Changing a minibinder against a Clostridium DUF4303 protein

The target is a DUF4303 domain-containing protein from Clostridium.

Target sequence: MEVNYIELKKKIVEFAKIEVLNFLKQNPGNTYKAFGFDVSGFYGTINLCLETEEHFRSAFEKALKNYDNISSLAKKLMNREDNALNNTYIPAEWSNADFASENYAENGYFGESKYEILMEDEDWSYKLLNTFSQALIEFLDTEEYHLIPKTRDFKVICMDFDEVNVRESAERMLVISSNPVFKIFNN

Starting binder sequence: MPPDPDRVTVDLKLGRKRYILTAPREKRPLLREVIEELLRRYGMRDSAKVTLDGVRYPVDDVLRKLE

The two are predicted to dock like this:
């Protein structure tokens, strides 16, 4: 029994298309700052997340204030804006976090034993994370993505539960796509 | 995009708080001192997640590498 990562990617894209369209129909009148996948490459789970401009602004101001309260020694080792971005582009903390969810392991995509395939492949979590990342890139070409009302500086991220920082997640996306929506941090 | 060999970067997560710390290589002991201060201040050493130049290590191994 083997995971078909091409078929899984297609299922993820279809899931995102359906659920984003449904969400937009149910929540008219908002403009969004960011869209993201909150995923686990280890468990095969995905949550779809959207962030409004207003909530982002409030969270970003709070993150800057938190930076202003650290020691002067720590400030010398930290970029103020980068650390604020690192604490605001977290899909699980957005105003519309987890508006749709799917668990591909628990819902039988991997067959009757959800972990047999995973335990036999040493690279399985990286393969799943890459599949989520590639699905997100493909989703950007869909009509449903383009229907999201977006701010001028709209961003997209695929964040894995086990990744330490937003920077790590954003840089992974930039390895496989040059789309500027994945560029969260300044050079 | 490749790491700057003259600098060291630590990504640190303490619960919901996330830090990106960077320093010139000769200032690694300062970086260690700041990391230890953050770990002590928040008391989350056992649940802390840390990478050194993009590679995940146990917290104590990172601290030793920064000595």
């Amino acid at each position: 029994m083997e995971v078909n990562y091409i078929e899984l990617k297609k299922k993820i894209v279809e899931f995102a298309k359906i659920e984003v369209l449904n969400f937009l129909k149910q929540n008219p009148g908002n403009t969004y700052k960011a869209f993201g996948f909150d995923v686990s490459g280890f468990y095969g789970t995905i949550n779809l997340c959207l962030e409004t401009e207003e909530h982002f602004r409030s969270a970003f101001e709070k993150a800057l204030k938190n930076y202003d309260n650290i020691s002067s020694l720590a400030k010398k080792l930290m970029n103020r804006e980068d650390n604020a971005l690192n604490n605001t582009y977290i899909p699980a903390e957005w105003s519309n976090a987890d508006f749709a969810s799917e668990n591909y392991a628990e819902n039988g995509y991997f067959g009757e034993s959800k972990y047999e395939i995973l335990m036999e492949d040493e690279d399985w979590s990286y393969k799943l994370l890459n599949t989520f990342s590639q699905a997100l890139i493909e989703f950007l070409d869909t009509e449903e993505y383009h229907l999201i009302p977006k701010t001028r500086d709209f961003k997209v991220i695929c964040m894995d539960f086990d990744e330490v920082n937003v920077r790590e997640s954003a840089e992974r996306m930039l390895v496989i796509s040059s789309n500027p929506v994945f560029k969260i941090f300044n050079n | 995009m490749p790491p700057d060999p003259d600098r060291v970067t630590v990504d640190l997560k303490l619960g919901r708080k996330r830090y990106i710390l960077t320093a010139p290589r000769e200032k690694r002991p300062l970086l260690r001192e700041v990391i230890e201060e953050l770990l002590r201040r928040y008391g989350m050493r056992d649940s802390a997640k840390v990478t050194l130049d993009g590679v995940r290590y146990p917290v104590d191994d990172v601290l030793r590498k920064l000595e």

All structures and binding effects here are computed predictions rather than measurements.

Round 1. Is the R18V+L30F variant a stronger or weaker binder than the starting design?

Prediction: Much weaker. On the binder's second strand, R18 forms a salt bridge with target E93, lies against I90 and N165, and hydrogen-bonds through its backbone to N87. Binder L30, in the first helix, meets target L73 and L77. The variant cannot be placed reliably on the target. Losing the charge pair or crowding the leucines could be responsible, and the start remains the working design.

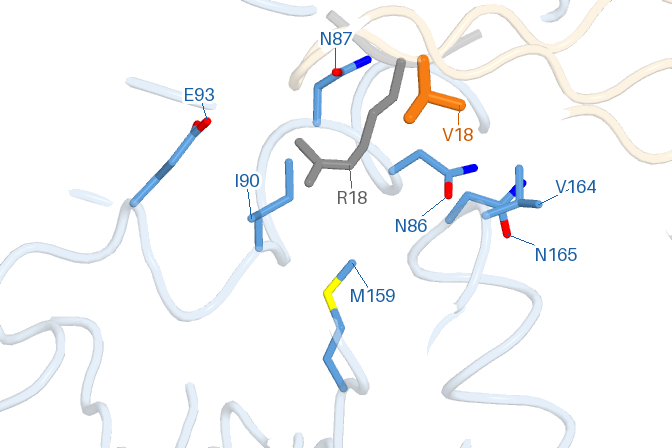
Binder R18V, with the old side chain gray, the new one orange, and target residues including N87, I90, E93 and N165 blue. Only one of the repeated predictions is pictured each time, with dashes for its possible hydrogen bonds; a bond that most other predictions lack is treated as absent in the text.

Round 2. Would Y19E tighten or loosen the binder's grip on the target?

Prediction: Loosen it greatly. Binder Y19, on the second strand, rests against target M78 and makes a backbone hydrogen bond to N165. With glutamate, no convincing complex emerges, plausibly because a charged group is a poor partner for a greasy methionine. Y19 stays.

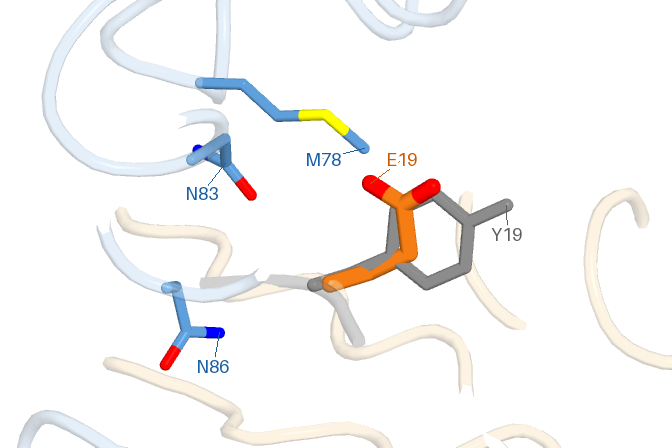
Binder Y19E, overlaid on the earlier pose, with target M78, N83 and N86.

Round 3. True or false: K17I+T51E would boost the binder's affinity for the target.

Prediction: True, affinity goes up. On the second strand, binder K17 only grazes target N66 and N87, and I17 grazes just N87. On the third strand, binder E51 keeps threonine's contact with target V164 but brings its negative charge near target E168. Binder L30 also loses touch with target L77. These contacts do not explain the gain, and neither change can be credited alone. Both enter the working design.

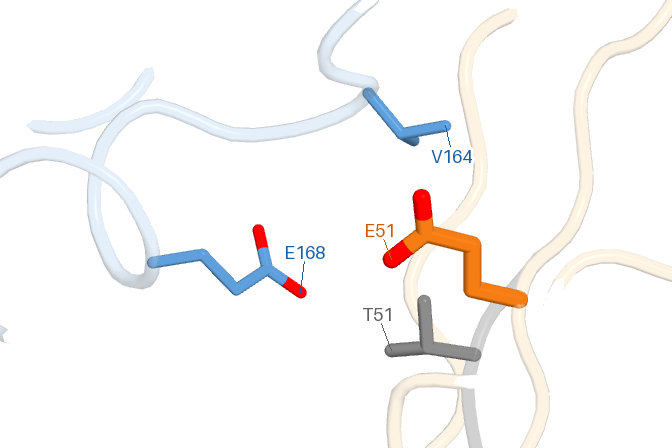
Binder T51E with target V164 and E168.

Round 4. How would binding shift if the binder took on Y19I+E51R?

Prediction: It would likely weaken sharply. Binder Y19 contacts target M78 and binder E51 contacts target V164, whereas the variant has no dependable placement. Arginine might seem a good match for target E168, but any benefit may be outweighed by losing the aromatic ring at binder position 19. The effects cannot be separated, and neither change is kept.

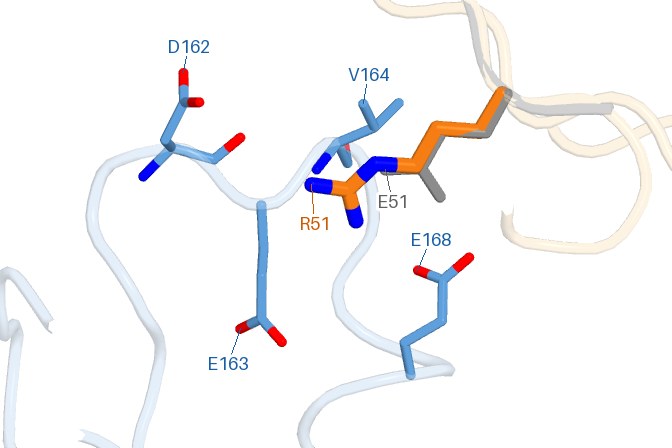
Binder E51R, overlaid on the earlier pose, with target D162, E163, V164 and E168.

Round 5. Does the L21N variant bind the target more tightly than the working design does?

Prediction: No, far less tightly. Binder L21 sits on the same face of the second strand as Y19 and also touches target M78. With asparagine, the bound arrangement becomes uncertain. A polar amide probably cannot replace leucine's nonpolar cover over the methionine, and L21 stays.

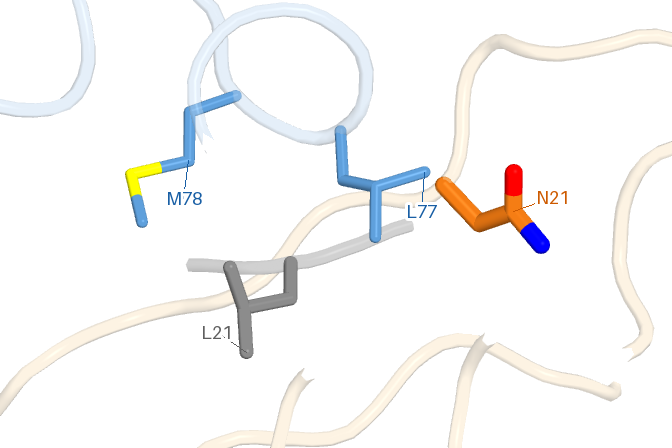
Binder L21N, overlaid on the earlier pose, with target L77 and M78.

Round 6. What is the binding consequence of D11M+L30R?

Prediction: Decline. Binder D11, on the first strand, hydrogen-bonds to target N165 and forms a salt bridge with R167. Methionine still touches N165 but makes neither polar link, a likely cost. Binder R30 keeps leucine's contact with target L73, though a charge beside that nonpolar residue may also hurt. A new contact between binder K49 and target V164 does not rescue the pair, which is dropped.

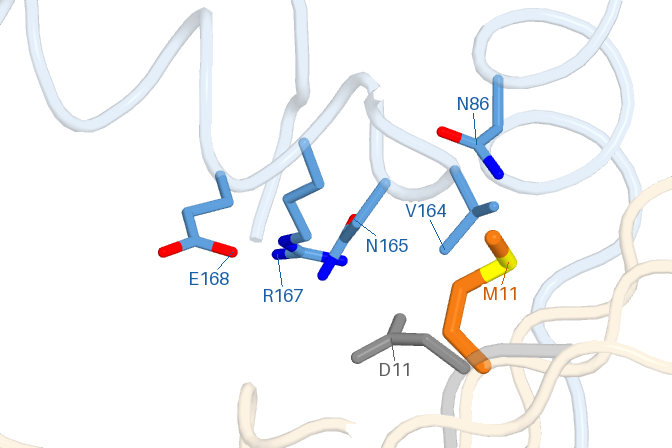
Binder D11M with target residues including N165, R167 and E168.

Round 7. Is the Y42H variant a stronger or weaker binder than the working design?

Prediction: Stronger. Position 42 lies in the binder's first helix, and neither tyrosine nor histidine there touches the target consistently, so the contacts offer no explanation. Y42H is carried forward.

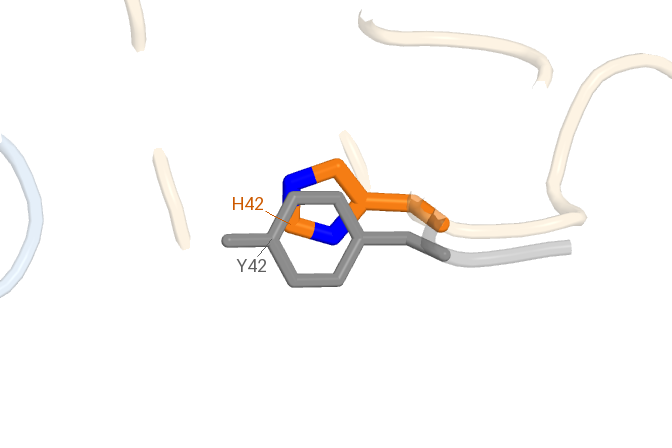
Binder Y42H, with no target residue near enough to draw.

Round 8. Would R18T+R41K tighten or loosen the grip on the target?

Prediction: Tighten it. Binder T18 keeps arginine's backbone hydrogen bonds to target Y67 and N87, gives up links to I90 and V164, and leans on N165. In the first helix, binder K41 preserves a hydrogen bond to the backbone of target N69 and adds contact with I70. Elsewhere, binder I17 meets target Y67 and binder E37 bonds to the backbone of target S71, while binder K49 loses its salt bridge with target D162. Threonine suits strands, and the pair may seat the binder better along target residues 67 to 71. Both changes are kept, their separate shares unknown.

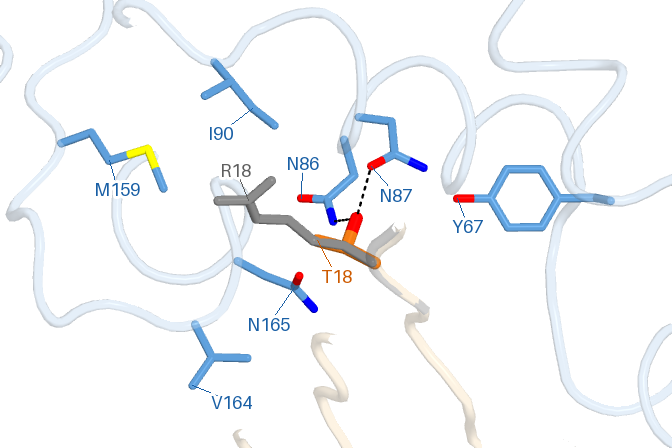
Binder R18T with target residues including Y67, N87, I90 and N165.

Round 9. True or false: Y19A would boost the binder's affinity for the target.

Prediction: False; affinity falls steeply. Binder Y19 now lies against both Y67 and M78 of the target, and the alanine variant finds no clear binding position. Alanine adds no charge, which suggests that losing the large ring is damaging in itself. Y19 stays.

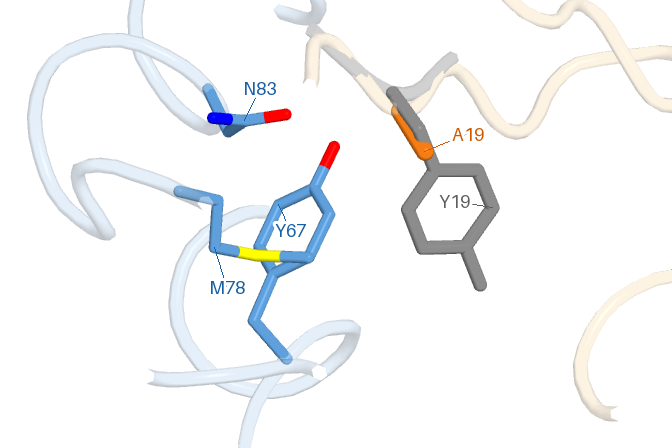
Binder Y19A, overlaid on the earlier pose, with target Y67, M78 and N83.

Round 10. How would binding shift if the binder took on K49R?

Prediction: It would probably not shift. Binder K49, on the third strand, only brushes target V164. Arginine also reaches target F161 and D162, but all of these contacts are faint. Exchanging one positive side chain for another seems to matter little here, and the working design keeps K49.

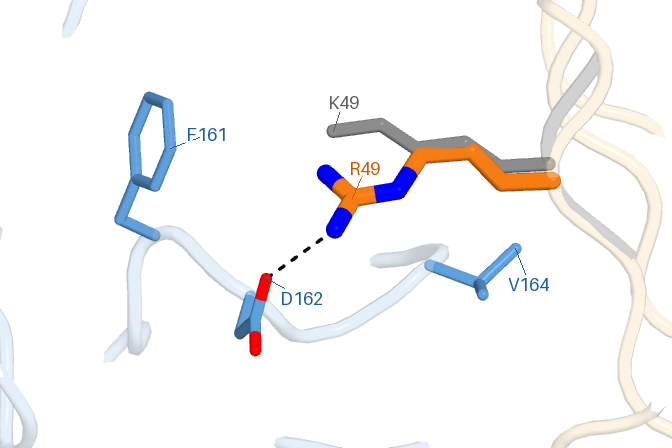
Binder K49R with target F161, D162 and V164.

Round 11. Does the V34I variant bind the target more tightly than the working design does?

Prediction: No, much less tightly. Binder V34, in the first helix, nestles against target L73, A74 and L77, as does isoleucine, but the surrounding contacts rearrange. Binder L21 and A23 gain contact with target L77, while binder Y19, L31 and E33 part from target M78, L77 and L73, respectively. One extra carbon in a snug site may be enough to shift the interface. V34 stays.

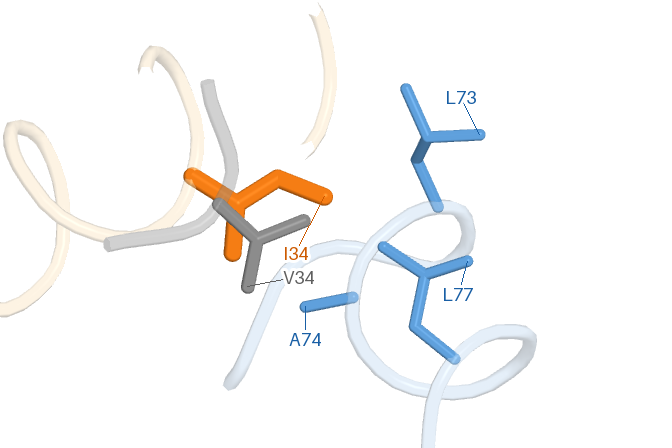
Binder V34I with target L73, A74 and L77.

Round 12. What verdict describes the binding consequence of E33M+V34W?

Prediction: Decline. The loss is large. Binder E33 lies against target L73, next to V34 in the helix, and changing both leaves no trustworthy model of the complex. Since even isoleucine fares badly at position 34, tryptophan probably overfills the site, though E33M may contribute. Both are discarded.

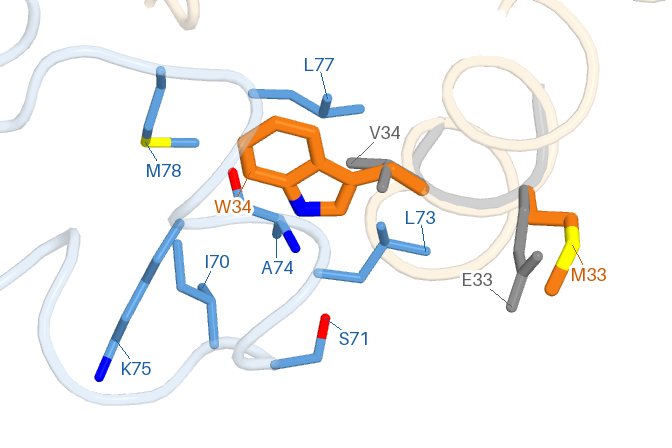
Binder E33M+V34W, overlaid on the earlier pose, with target residues including L73, A74 and L77.

Round 13. Is the T18D+L31M variant a stronger or weaker binder than the working design?

Prediction: Far weaker. Binder D18 retains the backbone hydrogen bond to target N87 but loses threonine's links to Y67 and N165. In the first helix, binder M31 touches target L77 as leucine does, and binder L21 joins it. Binder E37 loses its bond to the backbone of target S71, and binder K41 leaves target I70. Aspartate is a poor strand former and may unsettle the fit, but L31M could share the blame. Neither is kept.

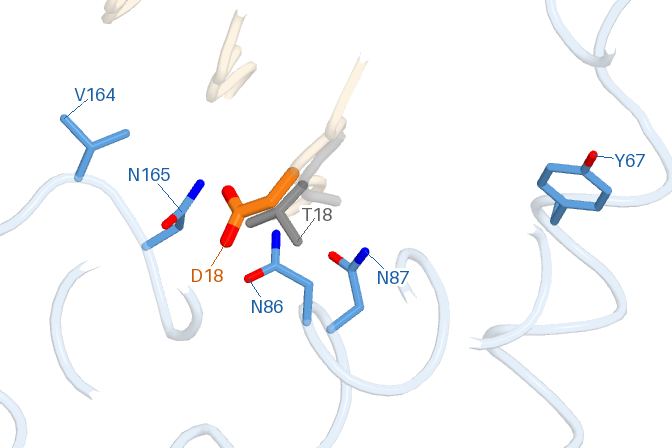
Binder T18D with target residues including Y67, N87 and N165.

Round 14. Would V34Q+E37P tighten or loosen the grip on the target?

Prediction: Loosen it severely. Binder V34 fits against target L73, A74 and L77, and binder E37, a helical turn away, hydrogen-bonds to target S71. The variant has no credible docked arrangement. Glutamine is probably too long and polar for the valine's site, while proline cannot make glutamate's bonds and may kink the helix. Both are dropped.

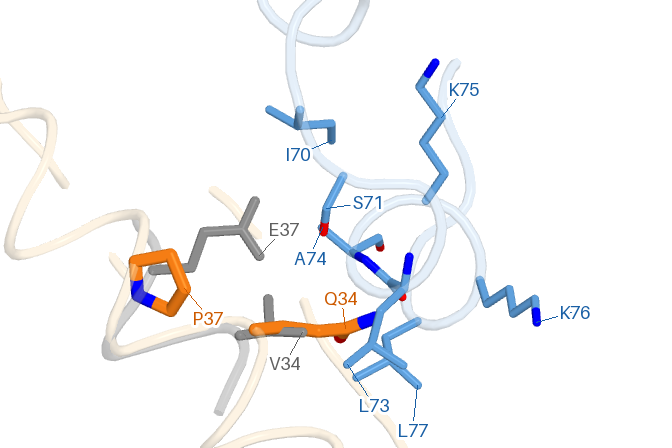
Binder V34Q+E37P, overlaid on the earlier pose, with target residues including S71, L73, A74 and L77.

Round 15. True or false: E37R+E51D would boost the binder's affinity for the target.

Prediction: False; affinity drops a long way. Binder E37 bonds to both the backbone and side chain of target S71, and binder E51 touches target V164. Where the variant would sit is unclear. Arginine's side chain cannot accept hydrogen bonds as glutamate's does, and the shorter aspartate may reach V164 less well, so either could matter. Neither is adopted.

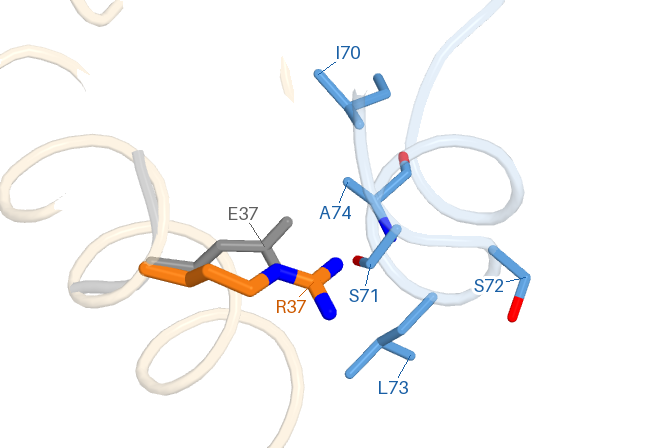
Binder E37R, overlaid on the earlier pose, with target residues including I70, S71 and L73.

The best design overall comes from round 8. It carries K17I+R18T+R41K+Y42H+T51E and is predicted to bind far better than the start.

Final binder sequence: MPPDPDRVTVDLKLGRITYILTAPREKRPLLREVIEELLRKHGMRDSAKVELDGVRYPVDDVLRKLE

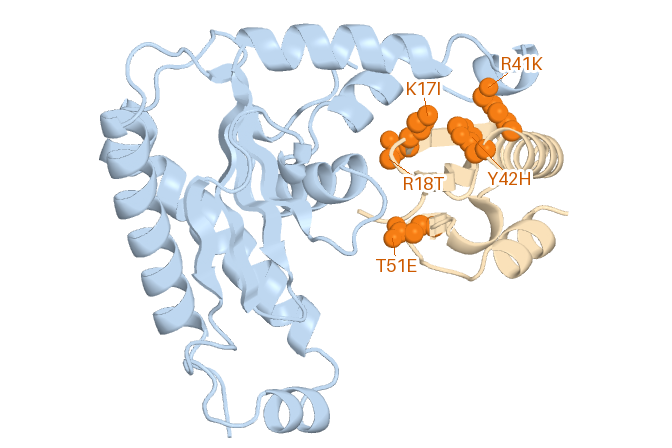
The whole final complex, with the target pale blue, the binder pale orange, and side chains that differ from the start as orange spheres.

The predictions favor a binder that covers target L73, A74, L77 and M78 with well-fitted nonpolar groups. On the binder, that means an aromatic ring at 19, leucine at 21 and a compact valine at 34, flanked by L30, L31 and E33. The binder's second strand also supplies backbone hydrogen bonds from T18, I20 and T22, with I17 resting against target N66 and Y67.

Around this core, the favored design has polar partners: binder D11 for target N165 and R167, binder E37 for target S71, and binder K41 for the backbone of target N69. Binder H42 and E51 come with predicted gains that their contacts do not explain, while position 49 accepts lysine or arginine.

The predictions argue against removing the binder's ring at 19, making 21 polar or enlarging 34. With less certainty, because the evidence comes from paired changes, they also discourage aspartate at 18 and giving up the acidic side chains at 11 and 37.